The site on this Streptomyces ABM domain-containing protein posed a problem of mixed chemistry. Along a helical stretch and the neighbouring strands and loop, nonpolar side chains lay among acidic and hydroxyl-bearing ones, so a binder had to cover greasy surface while accommodating groups that prefer water. The binder was a 126-residue nanobody. All structures and all shifts in binding described here were computed, and none was checked by experiment.

Target sequence: MAIAVNIHWQEITPDLYETARSRVRWDEDVPDGLVLHASWFDGGLHVLDVWESEGQFSTFIAERIAPVLKGELNVQSDPQVTMSPLHRHFVVQQAGGAA

Starting nanobody: QVQLVESGGGSVQAGGSLRLSCAASGNLSEDQVSGWFRQAPGKEREGVAALLFPFSIKYYADSVKGRFTVSLDNAKNTVYLQMNSLKPEDTALYYCAAGEYKKGMISLLGSDYAYWGQGTQVTVSA

Modelled complex:
Amino acid sequence: MAIAVNIHWQEITPDLYETARSRVRWDEDVPDGLVLHASWFDGGLHVLDVWESEGQFSTFIAERIAPVLKGELNVQSDPQVTMSPLHRHFVVQQAGGAA
Amino acid sequence: QVQLVESGGGSVQAGGSLRLSCAASGNLSEDQVSGWFRQAPGKEREGVAALLFPFSIKYYADSVKGRFTVSLDNAKNTVYLQMNSLKPEDTALYYCAAGEYKKGMISLLGSDYAYWGQGTQVTVSA
């Protein structure tokens, strides 16, 4: 079942987010099941993700995120995470070719 | 090896609260998953809440969201289920479970858990 994931992570600054992104490379080596990723800062990091399944999300967190953030970057806190069954999603953009 | 002991069950009127505890005698490392399951008479066992230890990610069944809270006390190696606004439909035998994280694991699916407690009864009267 597809899920919507909301994350708020006060400890993560823009610089730390970009360091994590460059090491995990979730936008270049896209994990199986990731459908949408959006992030912004307002009292820390906010993330809105859509995943095809809970299991794919959990696998990505445990195998790729945790080793980098906990193991390499020494992030001390845990995020606030809310997950819900996805009802519907829609993205408005010009369909482009891979490039 | 992990051994799990539940406590905190009992009888309560609808609208009441209970806090269940699950004390682990083994190593609940940060890479493990803990969960609460329940089985009402004549029904299949169902997942209620789970906690994935890397980042303390919490999962809840839709029927309990906003009413139940799962948490971990690392110092006591104990997982809690705070149950508020209880309904007669919450009456069940509640089990604590634990397991090692596995690729593709679904947190509220009991087949992914290796260790189980004996259960503690929760009875909610109208």

Residues were numbered sequentially along each chain, without an antibody numbering scheme. In the starting model, binder F55 in CDR2 lay against a largely nonpolar patch that included target W9, I61, I65, A66 and P79. CDR3 met the helical residues around target E54, S58 and T59, and framework K65 hydrogen-bonded to the backbone of target M83. Each round edited the working design, meaning the best so far, and was compared with it.

Round 1 combined I57→M and Y59→F in CDR2, and predicted affinity fell. Binder I57 had packed against target I61 and V81, while binder Y59 had rested on target E54 and M83 and hydrogen-bonded to S58. The variant could not be placed reliably. Phenylalanine lacks the hydroxyl for that bond and methionine is more flexible than isoleucine, so either edit may have been responsible. Neither was kept.

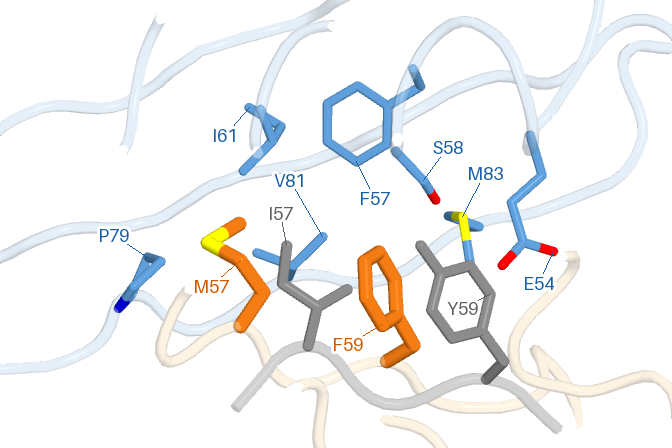
Y59→F and I57→M beside target E54, S58, I61, V81 and M83, with old side chains in gray, new ones in orange and target residues in blue. Each close-up shows one of several predicted models, with close polar atoms joined by dashes; a bond that most other predictions lack is treated as absent in the text.

In round 2, S107→E in CDR3 left predicted affinity about level. The serine had hydrogen-bonded to target E54 through its side chain and backbone. Glutamate bonded to target S58 instead and brought its negative charge close to E54. Binder F55 also lost contact with target I61, and binder G104 lost its backbone bond to target T59. The new bond may have offset some of these costs, but the working design retained serine.

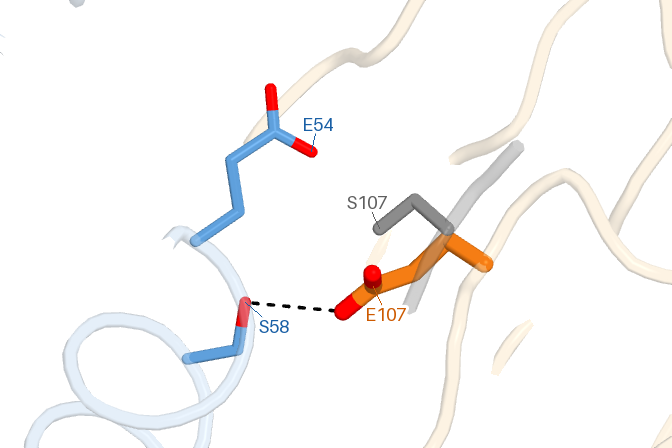
S107→E with target E54 and S58.

Round 3 introduced S56→N in CDR2, and predicted affinity rose. Serine had hydrogen-bonded to D78 in a target loop, and asparagine preserved that bond while also packing against the residue. Its longer, neutral amide probably suited the site because it could donate to the carboxylate and cover more surface. N56 entered the working design.

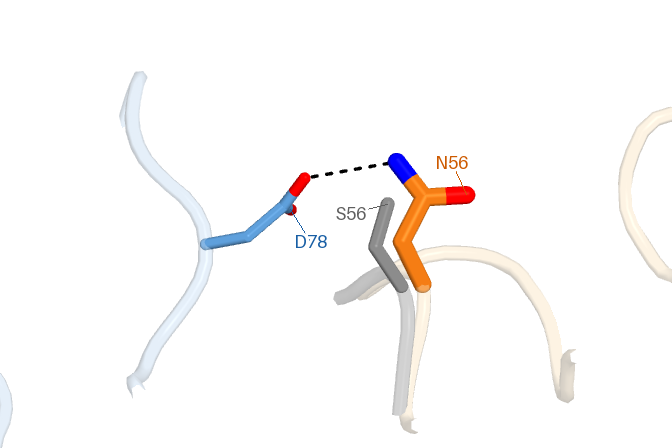
S56→N with target D78.

Predicted affinity fell in round 4, which paired Y101→E with S107→R in CDR3. Binder Y101 had lain across target S58, T59 and A62 and hydrogen-bonded to T59, whereas glutamate touched only A62. Arginine at 107 bonded to target S58 and formed no salt bridge with E54, the serine's former partner. The bonds from binder Y59 to target S58 and from binder G104 to target T59 also disappeared. Losing the ring's coverage was a plausible cost, although the edits could not be separated, and both were dropped.

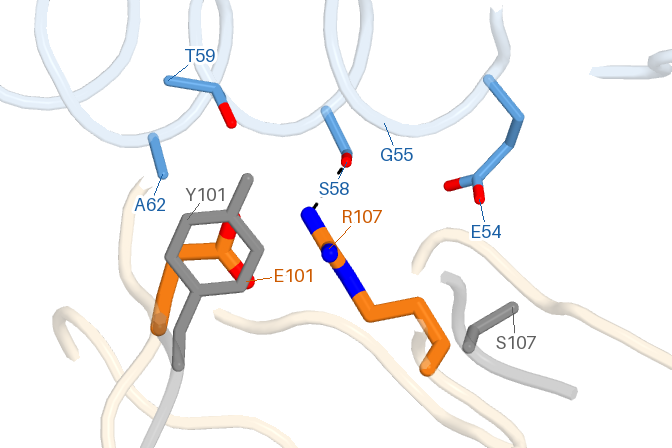
Y101→E and S107→R with target E54, G55, S58, T59 and A62.

With N56→A and Y59→E in CDR2, round 5 saw predicted affinity fall sharply. No dependable model of the complex emerged. Alanine could not reproduce the side-chain bond from binder N56 to target D78. Glutamate would have put a negative charge where the binder's Y59 ring had lain against target E54 and M83. Either change could have hurt, and the pair was discarded.

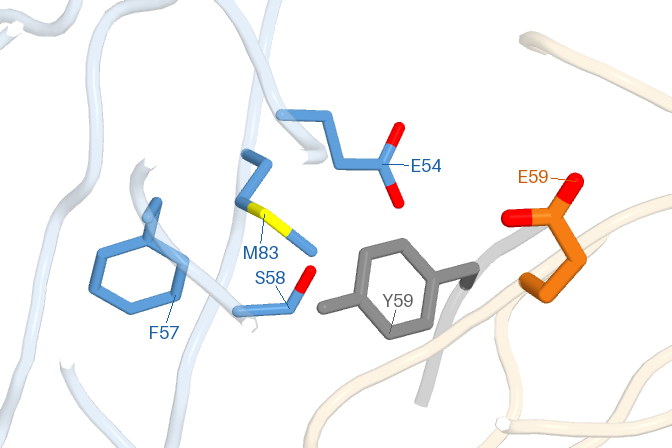
Y59→E with target E54, F57, S58 and M83.

Round 6 made the single CDR2 edit L52→N, and the fall in predicted affinity was large. Leucine had packed against target S58, and with asparagine the binding geometry became uncertain. The size of the loss suggested that this modest contact needed a nonpolar side chain, or that leucine helped to support the loop. L52 stayed.

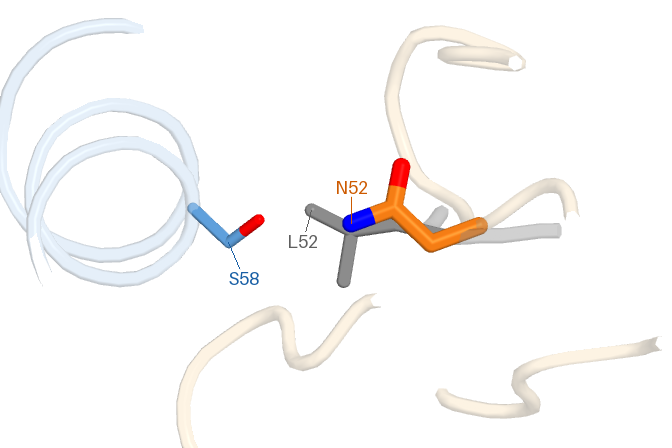
L52→N with target S58.

Round 7 joined P54→W in CDR2 to S107→H in CDR3, and predicted affinity fell steeply. Binder P54 had sat against target A66, and binder S107 had bonded to target E54. The model did not settle on a convincing arrangement. Tryptophan may have crowded the helix or removed the backbone restraint of proline, while histidine may have been too bulky to replace the serine's bond. Neither edit was carried forward.

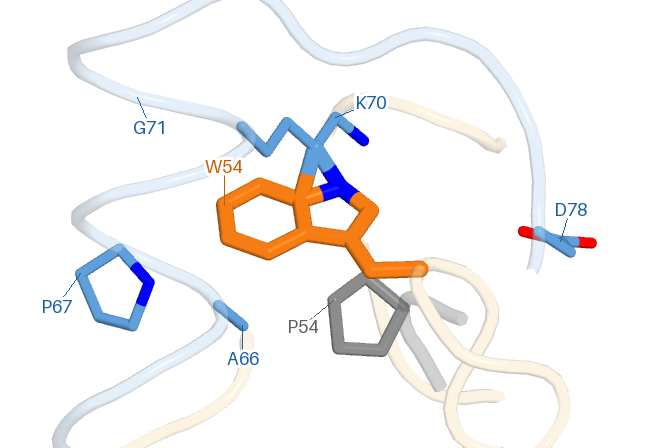
P54→W with target A66, P67, K70, G71 and D78.

Y101→H in CDR3, tested in round 8, made no appreciable difference to predicted affinity. Histidine gave up the tyrosine's packing on target S58, T59 and A62 and its hydrogen bonding to T59, and bonded to the backbone of S58 instead. The tyrosine's particular bonds therefore appeared replaceable. With no gain, the working design kept Y101.

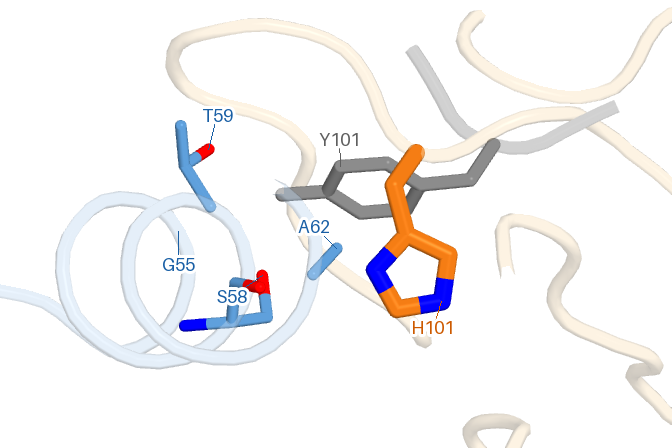
Y101→H with target G55, S58, T59 and A62.

Predicted affinity also held steady in round 9, after I106→Y in CDR3. Isoleucine had only grazed target E54, and tyrosine packed against it. Extra contact with a charged side chain at what seemed to be the rim of the interface was apparently worth little, and the edit was not adopted.

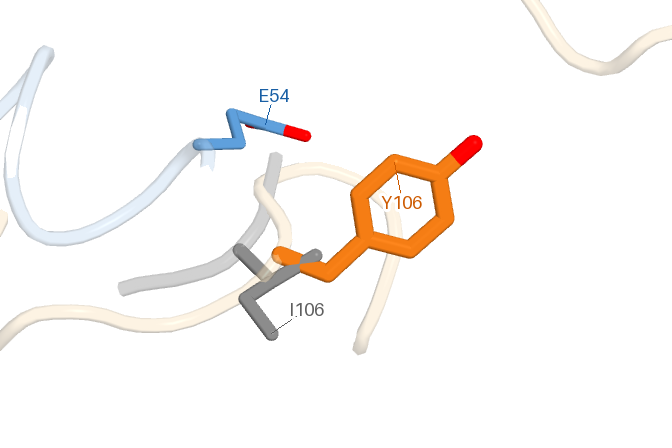
I106→Y with target E54.

Round 10 combined F55→I in CDR2 with K103→R in CDR3, and predicted affinity rose. Isoleucine retained the phenylalanine's contacts with target W9, I61, A66, K70 and P79, though not those with I65 and L69 in this model. Binder K103 had packed on target T59, and arginine did so too while also lying against E63 and forming a salt bridge with it. Binder I106 drew closer to target E54 as well. The new charge pair and a more compact fit in the nonpolar patch were both plausible contributors, but neither edit was tested alone. Both joined the working design.

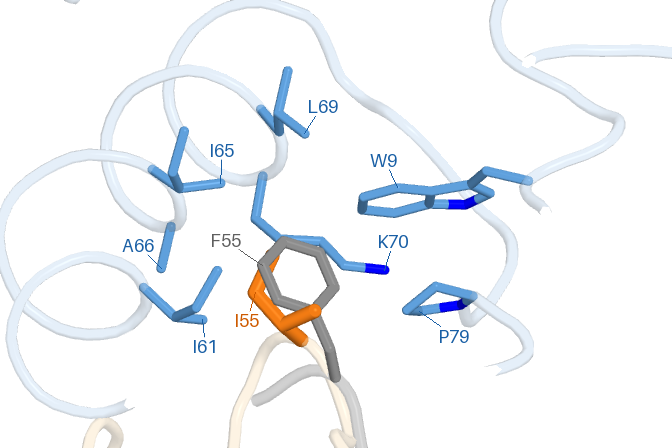
F55→I with target W9, I61, I65, A66, L69, K70 and P79.

Round 11 made the CDR3 edit Y101→F, and predicted affinity rose markedly. Phenylalanine packed on target S58, T59 and A62 as tyrosine had, but made no hydrogen bond to T59. The contacts alone did not explain the gain. One possibility was that the hydroxyl had cost more to strip of water than its bonding repaid. That reading also fitted histidine, which had exchanged one polar ring for another without benefit. F101 was carried forward.

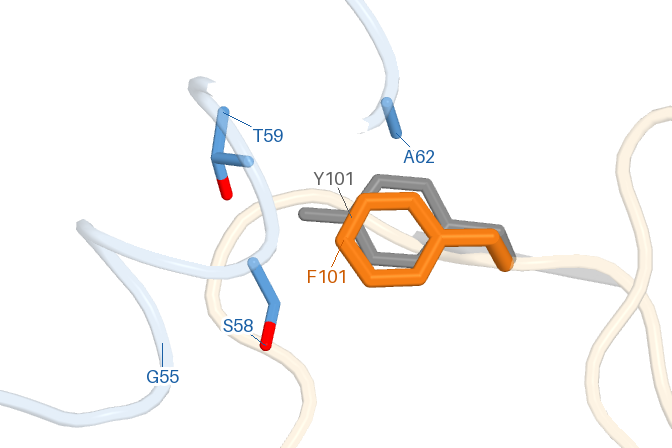
Y101→F with target G55, S58, T59 and A62.

In round 12, P54→G and I57→V in CDR2 produced a large fall in predicted affinity. Binder P54 had packed on target A66 and K70, and binder I57 on target F57, I61 and V81. No trustworthy placement was found for the variant. Both edits removed nonpolar bulk, and glycine probably also loosened the loop, but their shares of the loss were unknown. The working design was unchanged.

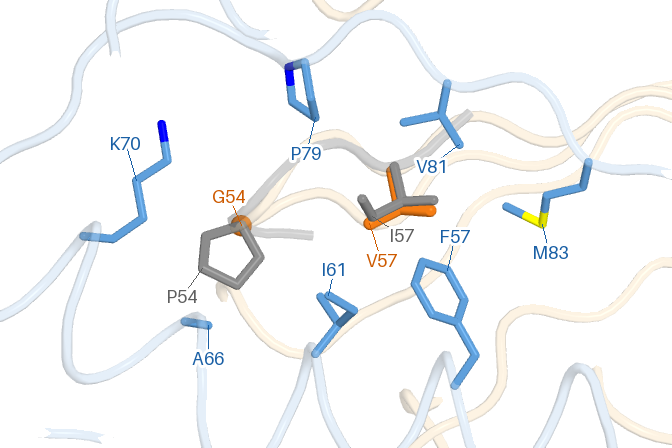
I57→V and P54→G, laid onto the earlier design's pose, with target F57, I61, A66, K70, P79 and V81.

Y59→V in CDR2 followed in round 13, and predicted affinity fell heavily. The resulting complex was too uncertain for its contacts to be read. Valine has no hydroxyl to bond to target S58 and was probably too short to span E54 and M83 as the ring had. This isolated edit showed that the position mattered in the predictions, consistent with the paired losses involving phenylalanine and glutamate there. Tyrosine was retained.

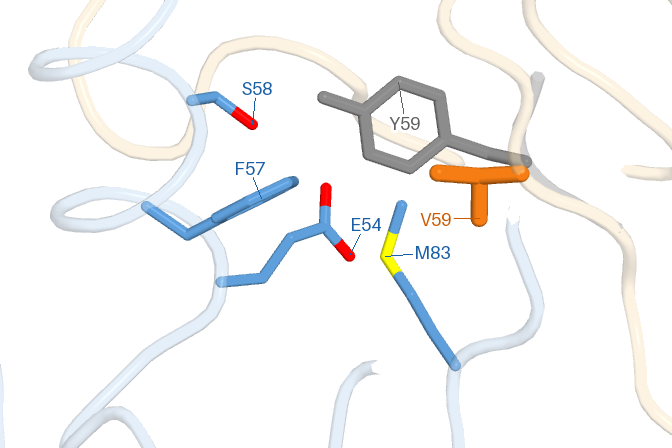
Y59→V, laid onto the earlier design's pose, with target E54, F57, S58 and M83.

Round 14 paired I55→H in CDR2 with M105→Y in CDR3, and predicted affinity fell far below that of the working design. In the current model, binder I55 contacted target W9, I61, I65, A66, K70 and P79, while binder M105 merely brushed target E54, G55 and S58. The variant yielded no credible docking. A polar imidazole was probably ill suited to the greasy patch, although crowding by the new tyrosine could not be excluded. Both edits were set aside.

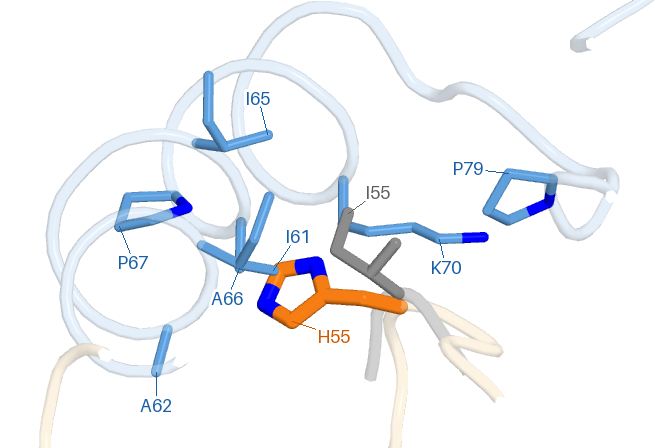
I55→H, laid onto the earlier design's pose, with target I61, I65, A66, K70 and P79.

Round 15 tested I55→V in CDR2 alone, and predicted affinity again fell sharply. Valine still touched target W9, I61, A66 and P79 but no longer reached I65 or K70. The removal of one methyl group apparently left the patch underfilled, suggesting that nonpolar character was insufficient without adequate reach. I55 remained.

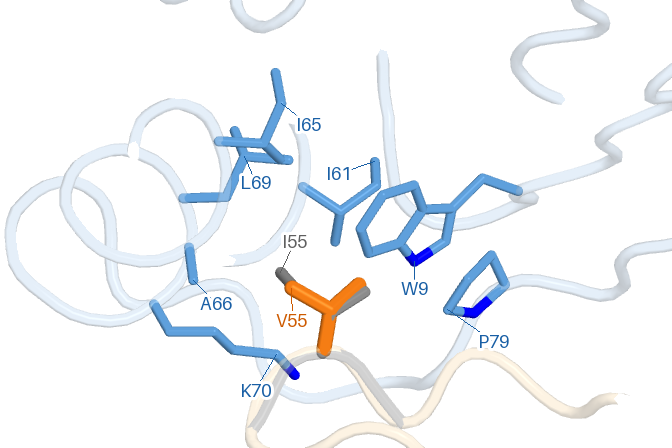
I55→V with target W9, I61, I65, A66, L69, K70 and P79.

A steep fall in predicted affinity followed P54→L in CDR2 and F101→L in CDR3 in round 16. Binder P54 had lain against target A66 and K70, and binder F101 across target S58, T59 and A62. The variant's position on the target could not be established. Leucine is nonpolar but supplies neither the backbone constraint of proline nor the flat face of phenylalanine, and either deficit may have mattered. Neither edit was kept.

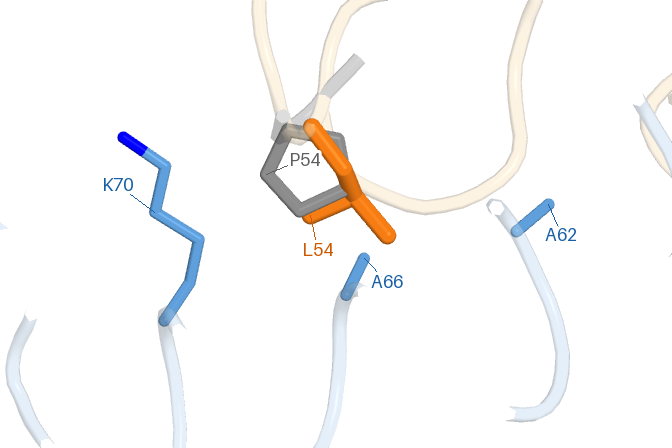
P54→L with target A62, A66 and K70.

The best design overall was the one reached in round 11, carrying F55→I, S56→N, Y101→F and K103→R. Its interface was modelled with confidence, and its predicted affinity was far above that of the starting nanobody.

Final nanobody: QVQLVESGGGSVQAGGSLRLSCAASGNLSEDQVSGWFRQAPGKEREGVAALLFPINIKYYADSVKGRFTVSLDNAKNTVYLQMNSLKPEDTALYYCAAGEFKRGMISLLGSDYAYWGQGTQVTVSA

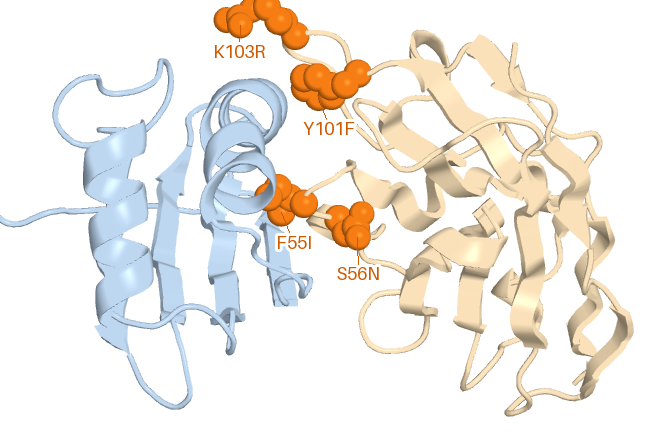
The whole final complex, with the target in pale blue, the binder in pale orange and side chains that differ from the start as orange spheres.

Taken together, the predictions favored a closely fitted nonpolar core with polar groups at selected partners. They preferred isoleucine over the shorter valine at binder position 55, against the target patch around W9 and I61, and a hydroxyl-free aromatic ring at 101, across target S58, T59 and A62. They also supported keeping leucine at 52 and tyrosine at 59, where a ring and a hydroxyl together served target E54, M83 and S58. Binder P54 and I57 appeared worth preserving, though each was only changed alongside another edit.

For the target's acidic residues, the predictions favored asparagine at binder position 56 beside D78 and, on the evidence of a paired edit, arginine at 103 beside E63. Nothing tried improved on the small hydrogen-bonding serine at 107 beside target E54, and extra bulk at 106 brought no benefit. The changes to avoid, by these predictions, were shortening the CDR2 side chains that packed on the target, putting polar groups in place of its nonpolar ones, and adding charge without a partner.